Biochemist: The target is a DUF6894 domain-containing protein from the Rhizobium/Agrobacterium group: MPKFYFQLLDRDGVGATETGYEFETIEAAKAEARRVLAEMAAEGLPAAPLNMLSVELFDESRRPLAEIRLILEEIAK

The starting binder is an antibody Fv: VH: EVQLVESGGGLVQPGGSLRLSCSASGFTIDGYKMHWVRQVPGKGLVWISFTSDDGSETAYADSVRGRFIISRDNAKNTLYLEMNNLRGEDTAVYYCARAASGLVDWGQGTLVTVSS VL: DIQLTQSPDSLAVSLGERATINCKSSQSVLGQFGILIKLNWYQQRPGQPPRLLIHWGSLLYSGVPDRFSGSGFGTDFTLTITSLQAEDVAIYYCQQTKTLPYTFGQGTKLEIK

In silico complex, binder last:
């Protein structure tokens, strides 16, 4: 099965997983990335300055494949 | 600049009570879980309690459950720790900390001494 | 409760050399999906509050020099300091946030040889 690497961005920093994770398809890896974002958000919502959490997927050659972002906006009324 | 400033520490007799405050500046606490961590001088760090961003969830270490009450006032940008029925083993420096994936900001701590 | 055991309890390392500190948890500190590592590293210099170095096992906190790195998986974790500098004299703690109550390791004291 193909391996994917995950790079995490939270309000405090960025870092890539050292371990590659196997998924049958990139779509399965993206579904996992969404679940990881949900778990990150449970620990702390995105905050200034970026107001964003993200998970970026890379292939075995460390080339970027997709980036999935969670963005928080507060709209005053 | 993010700052956390604890206050309210001091000398208290066993069985006594004390209320710690942690004033935050440079950010608003309403977006963050907030924690108390203590450290007996010369010893390691011990987690005590946290409260969720809106105060709806709290948790305590077993050693303080039922005696300590964590609370927050987001409008005043302040975290509190009410300490009741204090014991000698509660003698420590008490730190306030802002949580994200880890404890990203810490105050300088306030010393609580429980002694007769 | 998840216990964290650090090794060694203390070490002395020459300036410019590499320091390695280990942390072993009594249970897995992997998040629900096995990707988030709920283990952090802190530095506490003498007379100062702790400072976050590494979160989620290997993510370098903003402003921390890249001579610090975290690695490991499941229950075995390592903090590595390359090119040791005098300001790195401190006590280092691992912390897990997988399961309440959150817990710290006992600390590892790093000194200059």
């Amino acid at each position: 099965m193909p391996k994917f690497y995950f790079q995490l961005l939270d309000r405090d920093g960025v870092g890539a997983t050292e371990t590659g994770y196997e998924f049958e398809t990139i779509e399965a890896a993206k579904a996992e990335a969404r679940r990881v974002l949900a778990e990150m958000a449970a620990e702390g919502l995105p905050a200034a300055p970026l107001n964003m959490l993200s998970v970026e997927l890379f292939d075995e050659s460390r080339r970027p494949l997709a980036e999935i972002r969670l963005i928080l906006e507060e709209i005053a009324k | 600049e993010v700052q956390l400033v604890e206050s309210g520490g001091g000398l208290v007799q066993p069985g006594g009570s004390l209320r710690l405050s942690c004033s935050a500046s440079g950010f608003t606490i309403d977006g963050y879980k907030m924690h108390w961590v203590r450290q007996v001088p010369g010893k390691g760090l011990v987690w005590i309690s946290f409260t969720s961003d809106d105060g709806s969830e709290t948790a305590y270490a077993d050693s303080v459950r039922g005696r300590f009450i964590i609370s927050r006032d987001n409008a005043k940008n302040t975290l509190y720790l009410e300490m009741n029925n204090l014991r000698g083993e509660d003698t420590a420096v008490y730190y306030c900390a802002r949580a994200a994936s880890g404890l990203v900001d810490w105050g300088q701590g306030t010393l609580v001494t429980v002694s007769s | 409760d998840i216990q964290l055991t650090q090794s060694p309890d203390s070490l002395a390392v020459s300036l410019g050399e590499r320091a390695t500190i280990n942390c072993k948890s009594s249970q897995s500190v992997l998040g629900q999906f096995g990707i988030l590592i709920k283990l952090n590293w802190y530095q506490q210099r003498p007379g100062q509050p702790p400072r976050l170095l590494i979160h989620w096992g290997s993510l370098l906190y903003s402003g921390v020099p890249d001579r610090f790195s975290g690695s490991g998986f499941g229950t075995d974790f390592t903090l590595t300091i390359t090119s040791l500098q005098a300001e790195d004299v401190a006590i280092y703690y691992c912390q897990q946030t997988k399961t309440l109550p959150y817990t710290f390791g006992q600390g590892t004291k790093l000194e200059i040889k």

Where do they meet?

Structural biologist: All structures and binding outcomes here are computed, and none has been tested experimentally. Numbering is sequential along each chain; antibody residues carry VH or VL, and the rest are the target's. VL CDR1 lies against a helix bearing Val36, Glu39, Met40 and Glu43. VL CDR2 reaches Leu8, Asp10 and Asp12, while VH touches Arg11. The baseline is the best design so far.

Biochemist: Do VH alanine 100 to threonine and VL glycine 34 to glutamine make a weaker or stronger partner?

Structural biologist: Neither, by prediction, so the baseline stays. VH Thr100, in CDR3, adds a hydrogen bond to Asp12, but VL Gln34 loses glycine's backbone bond to Tyr21. The effects may cancel.

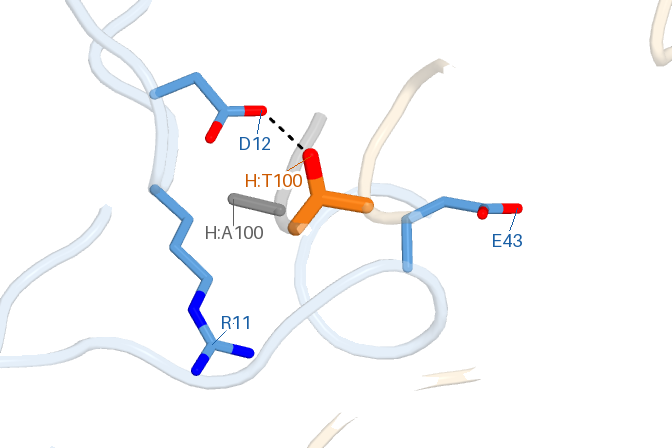
VH alanine 100 to threonine near Arg11 and Asp12, with the old side chain gray, the new orange and target residues blue. Dashes in these pictures mark polar contacts in a single prediction; a bond that most other predictions lack is treated as absent in the text.

Biochemist: Would VH serine 101 to arginine with VL serine 58 to leucine change binding?

Structural biologist: Yes, it is predicted to strengthen, and both are kept. Each serine only grazed the target. VH Arg101 forms a salt bridge with Asp10 and a hydrogen bond to the Gly44 backbone, while VL Leu58 rests against Gly15 and Thr17. Longer reach plausibly helps both.

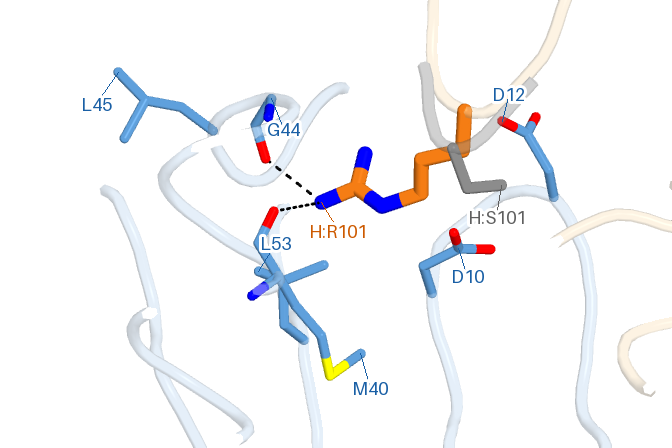
VH serine 101 to arginine near Asp10 and Gly44.

Biochemist: Explain what VL lysine 38 to asparagine and VL leucine 59 to glutamine do.

Structural biologist: They severely impair predicted binding, leaving no reliable pose. VL Lys38 paired with Glu39 and Glu43, and VL Leu59 covered Leu8 and Gly13 through Gly15. Losing either the charge or the hydrophobic cover could be responsible.

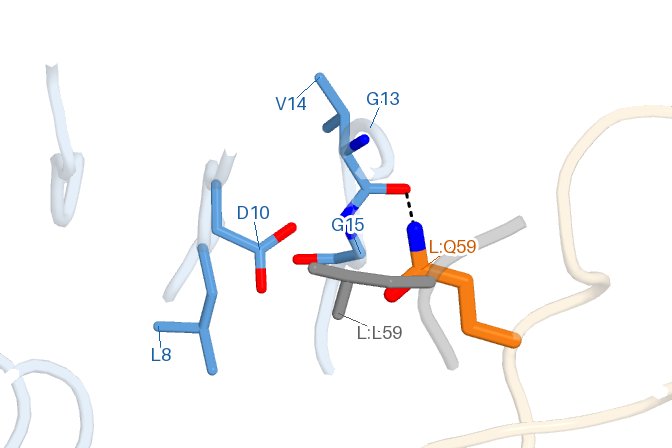
VL leucine 59 to glutamine near Leu8 and Val14.

Biochemist: What is expected from VH arginine 101 to asparagine with VL phenylalanine 33 to methionine?

Structural biologist: Probably much weaker binding, and the antibody cannot be placed confidently. Short, neutral asparagine cannot replace the salt bridge to Asp10, and methionine lacks the ring that lay against Arg35 and Glu39.

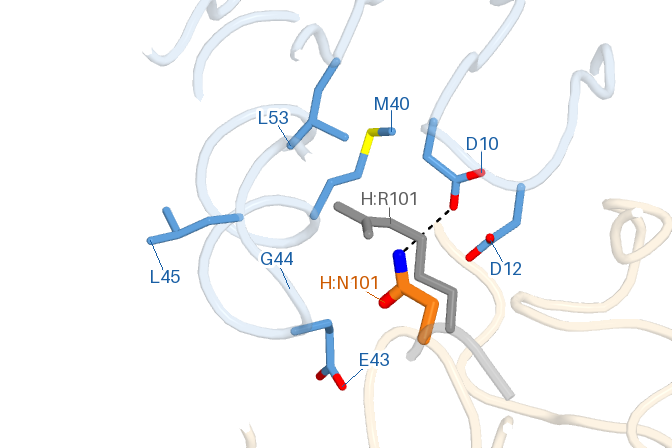
VH arginine 101 to asparagine near Asp10 and Gly44.

Biochemist: Is the partner weaker or stronger with VL isoleucine 35 to tyrosine and VL tyrosine 61 to lysine?

Structural biologist: Far weaker, the model suggests, with no dependable pose. VL Ile35 nestled among Phe6, Tyr21 and Val36, where tyrosine may be too bulky. VL Tyr61's contact with Asp12 could also matter.

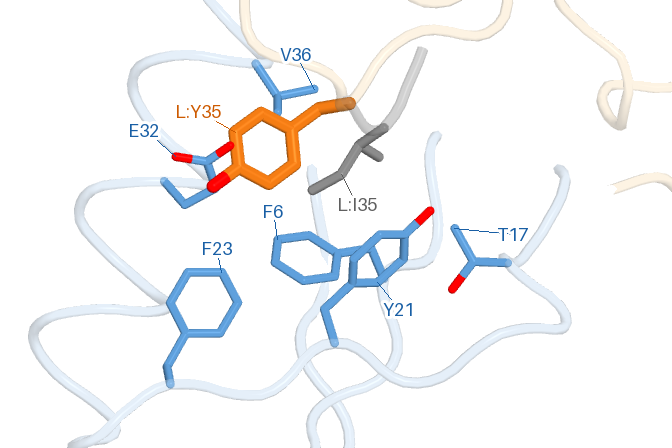
VL isoleucine 35 to tyrosine, overlaid on the earlier pose, near Phe6, Tyr21 and Val36.

Biochemist: Would VH aspartate 30 to serine and VL leucine 59 to isoleucine make a difference?

Structural biologist: Yes, predicted binding improves, giving a new baseline. VL Ile59 keeps Leu8 and Gly13 but trades Val14 and Gly15 for Asp10 and Asp12. Its branching may fit better, although VH Ser30, which like the aspartate makes no steady contact, could contribute indirectly.

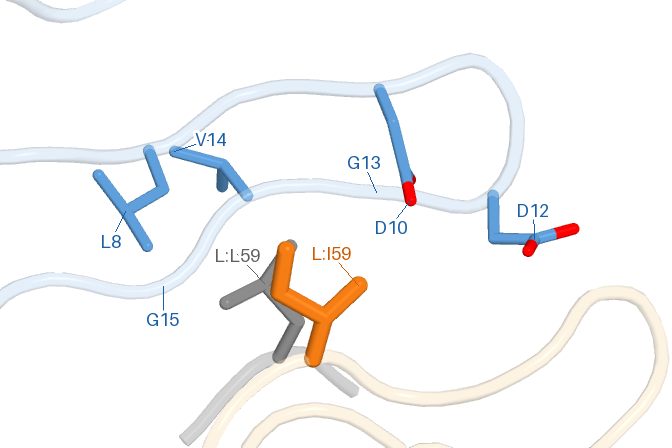
VL leucine 59 to isoleucine near Leu8, Asp10 and Asp12.

Biochemist: Tell me what VL isoleucine 35 to proline and VL leucine 58 to serine do.

Structural biologist: They sharply weaken modeled binding, and no convincing pose emerges. Proline may distort the loop facing Phe6, Tyr21 and Val36, while serine offers little to cover Gly15 and Ala16.

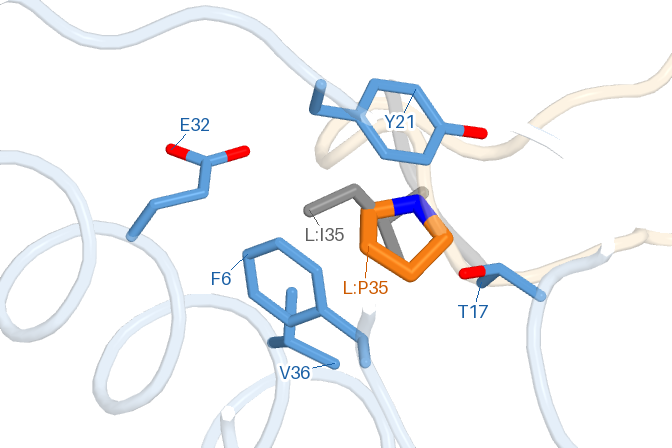
VL isoleucine 35 to proline near Phe6, Tyr21 and Val36.

Biochemist: What is the forecast for VH arginine 101 to isoleucine with VL isoleucine 59 back to leucine?

Structural biologist: Binding likely falls far below the baseline. VH Ile101 loses the bonds to Asp10 and Gly44. VL Leu59 resumes contacts that served earlier designs, so I suspect mainly the missing arginine.

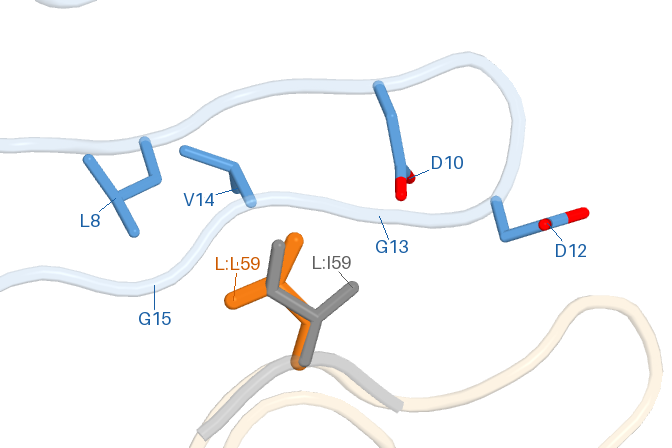
VL isoleucine 59 to leucine near Leu8, Val14 and Gly15.

Biochemist: Weaker or stronger with VL leucine 58 to valine and VL serine 62 to aspartate?

Structural biologist: Weaker, by prediction. VL Val58 still covers Gly15 and Ala16, but VL Asp62 loses serine's hydrogen bond to Asp12. The two carboxylates may repel.

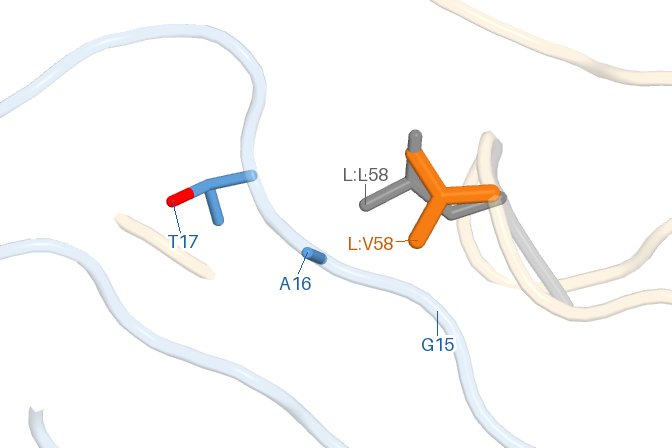
VL leucine 58 to valine near Gly15 and Ala16.

Biochemist: Would VH valine 104 to proline and VL tyrosine 61 to histidine alter binding?

Structural biologist: Yes, it is expected to tighten, and both carry forward. VL His61 hydrogen-bonds to Asp12, which tyrosine merely leaned on. VH position 104 makes no steady contact either way, but proline may shape CDR3, since VH Arg101 gains bonds to the Glu43 and Leu45 backbones. VL Gly72 also gains one to Glu18.

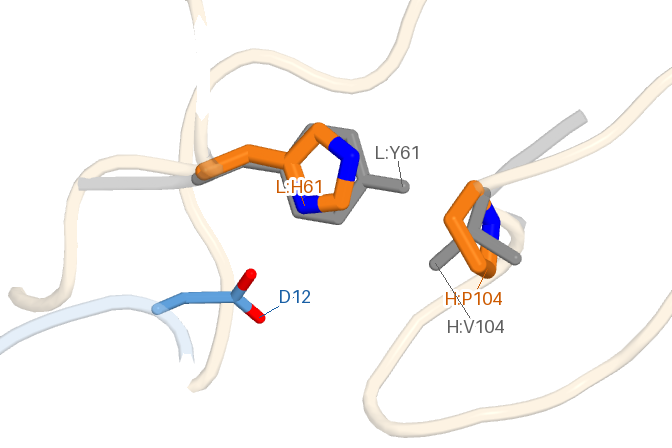
VL tyrosine 61 to histidine and VH valine 104 to proline, with Asp12.

Biochemist: Explain the effect of VL glycine 34 to alanine with VL histidine 61 to glutamine.

Structural biologist: They greatly impair predicted binding. Hydrogen bonds to Tyr21 and Asp12, respectively, become simple packing, and VH Arg101 loses Glu43 and Leu45. Glycine's absence alone may not explain this, since the first round tolerated glutamine there.

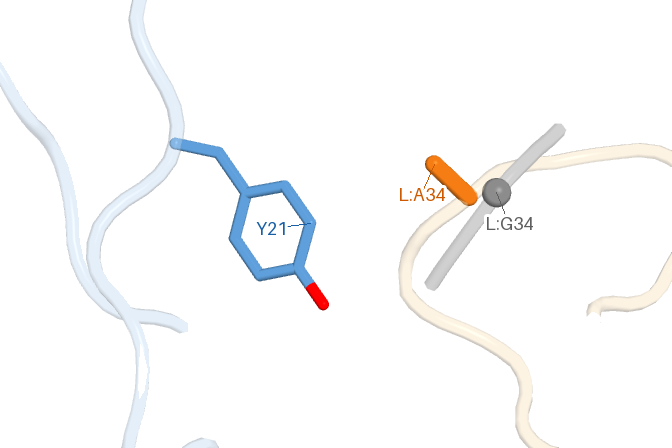
VL glycine 34 to alanine beside Tyr21.

Biochemist: What should I expect from VL glycine 31 to arginine and VL serine 62 to alanine?

Structural biologist: Likely much poorer binding. VL Arg31 gains a salt bridge to Glu39, which glycine only brushed, but VL Gln32 loses its backbone bond there. VL Ala62 gives up the bonds to Asp12, and VH Arg98 approaches the like-charged Arg11. One new bridge apparently cannot compensate.

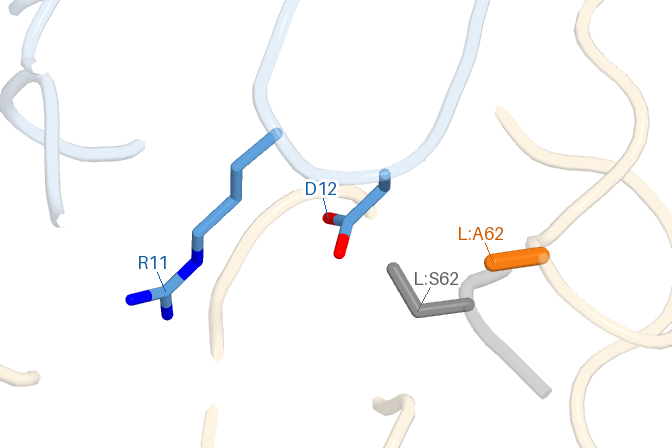
VL serine 62 to alanine near Arg11 and Asp12.

Biochemist: Do VL phenylalanine 33 to isoleucine and VL isoleucine 35 to arginine give a weaker or stronger partner?

Structural biologist: Much weaker, the prediction says. VL Ile33 keeps Arg35 and Glu39, but VL Arg35 leaves Phe6, Tyr21 and Val36 for Phe23 and Glu32. The pose shifts, and VH Arg101 loses its bonds to Glu43 and Gly44. That hydrophobic patch probably disfavors a charge.

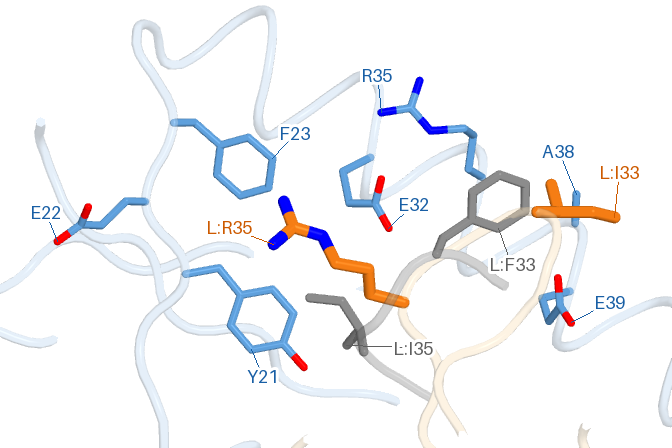
VL isoleucine 35 to arginine and VL phenylalanine 33 to isoleucine near Tyr21, Glu32 and Glu39.

Biochemist: Would binding differ with VL phenylalanine 33 to glutamine and VL leucine 58 to isoleucine?

Structural biologist: Yes, it is computed to weaken. VL Gln33 hydrogen-bonds to Arg35 but leaves Glu39, while VL Ile58 adds Ala16 to Gly15. Losses elsewhere may outweigh these gains: VH Arg101 parts from Glu43, and VL Ile59 from Asp10.

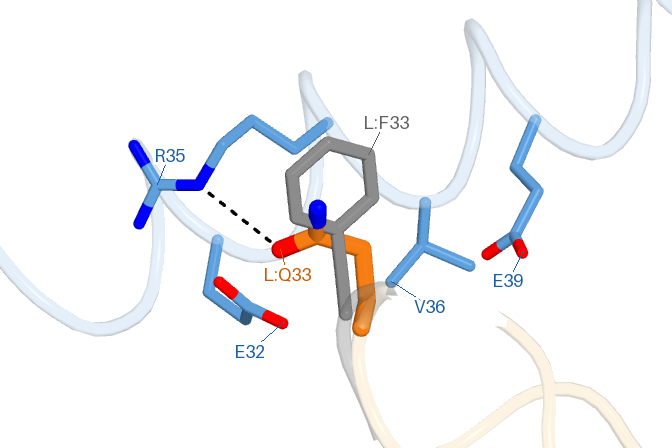
VL phenylalanine 33 to glutamine near Arg35 and Glu39.

Biochemist: Describe what VL phenylalanine 33 to tyrosine and VL leucine 58 to phenylalanine do.

Structural biologist: They reduce predicted binding drastically. VL Phe58 spreads beyond Gly15 onto Leu8, Ala16 and Thr17, but VL Tyr33 loses Glu39, and VH Arg101 loses Glu43 and Leu45. The extra bulk may unseat the antibody.

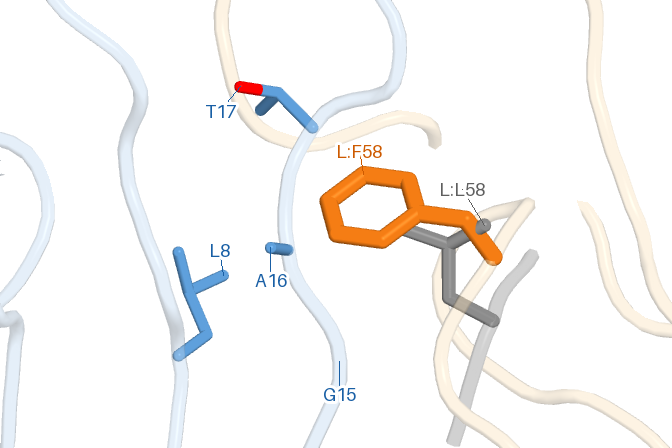
VL leucine 58 to phenylalanine near Leu8, Gly15 and Thr17.

Biochemist: What is the expected outcome of VH glycine 31 to aspartate with VH alanine 100 to valine?

Structural biologist: Likely improved binding, so both are kept. VH Asp31, like the glycine, has no steady contact, and VH Val100 merely skims Glu43 and Gly44, where alanine skimmed Glu43. The contacts don't explain the gain.

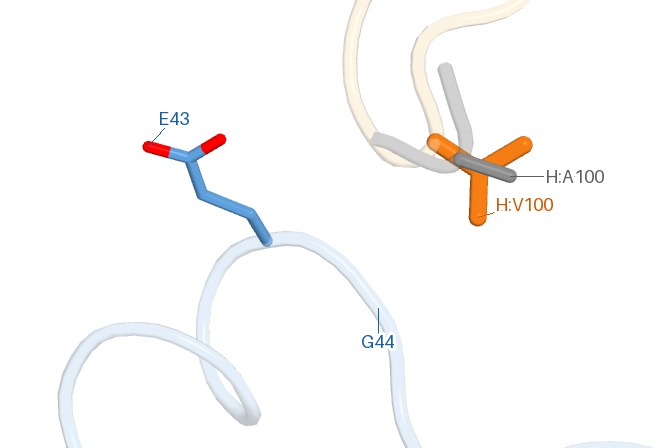
VH alanine 100 to valine near Glu43 and Gly44.

Biochemist: Which design is best overall?

Structural biologist: That one, predicted to bind far better than the start, with a confidently modeled interface. It carries VH Ser30, Asp31, Val100, Arg101 and Pro104, plus VL Leu58, Ile59 and His61: VH: EVQLVESGGGLVQPGGSLRLSCSASGFTISDYKMHWVRQVPGKGLVWISFTSDDGSETAYADSVRGRFIISRDNAKNTLYLEMNNLRGEDTAVYYCARAVRGLPDWGQGTLVTVSS VL: DIQLTQSPDSLAVSLGERATINCKSSQSVLGQFGILIKLNWYQQRPGQPPRLLIHWGLILHSGVPDRFSGSGFGTDFTLTITSLQAEDVAIYYCQQTKTLPYTFGQGTKLEIK

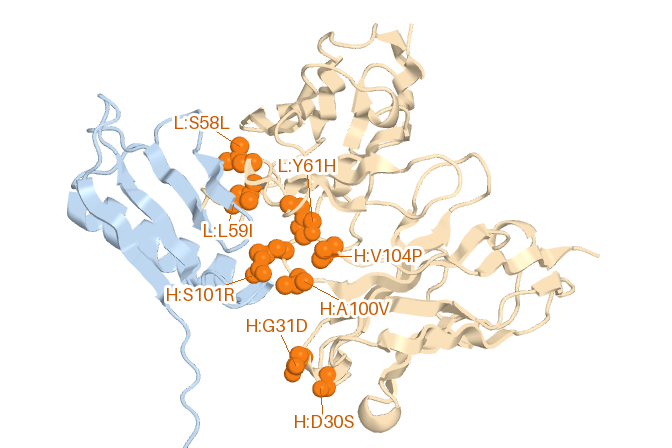
The final complex, with the target pale blue, the binder pale orange and side chains that differ from the start as orange spheres.

Biochemist: So what does this target want?

Structural biologist: Substitutions came in pairs, so individual roles are inferred. The predictions favor long, positive side chains at the acidic spots: VH Arg101 linking Asp10 to the backbone from Glu43 to Leu45, and VL Lys38 facing Glu39 and Glu43. Near Asp10 and Asp12, they favor hydrogen bonding from VL His55, Ser62 and possibly His61, whose bond is not evident in the final model.

They also favor medium-sized aliphatic side chains, with VL Ile35 against Phe6, Tyr21 and Val36, VL Ile59 on Leu8, and VL Leu58 over Gly15. VL Phe33, Leu36 and Trp56 cover the helix. They disfavor negative charge beside Asp12, bulk, charge or proline at VL position 35, and new contacts that come at the expense of VH Arg101's backbone bonds.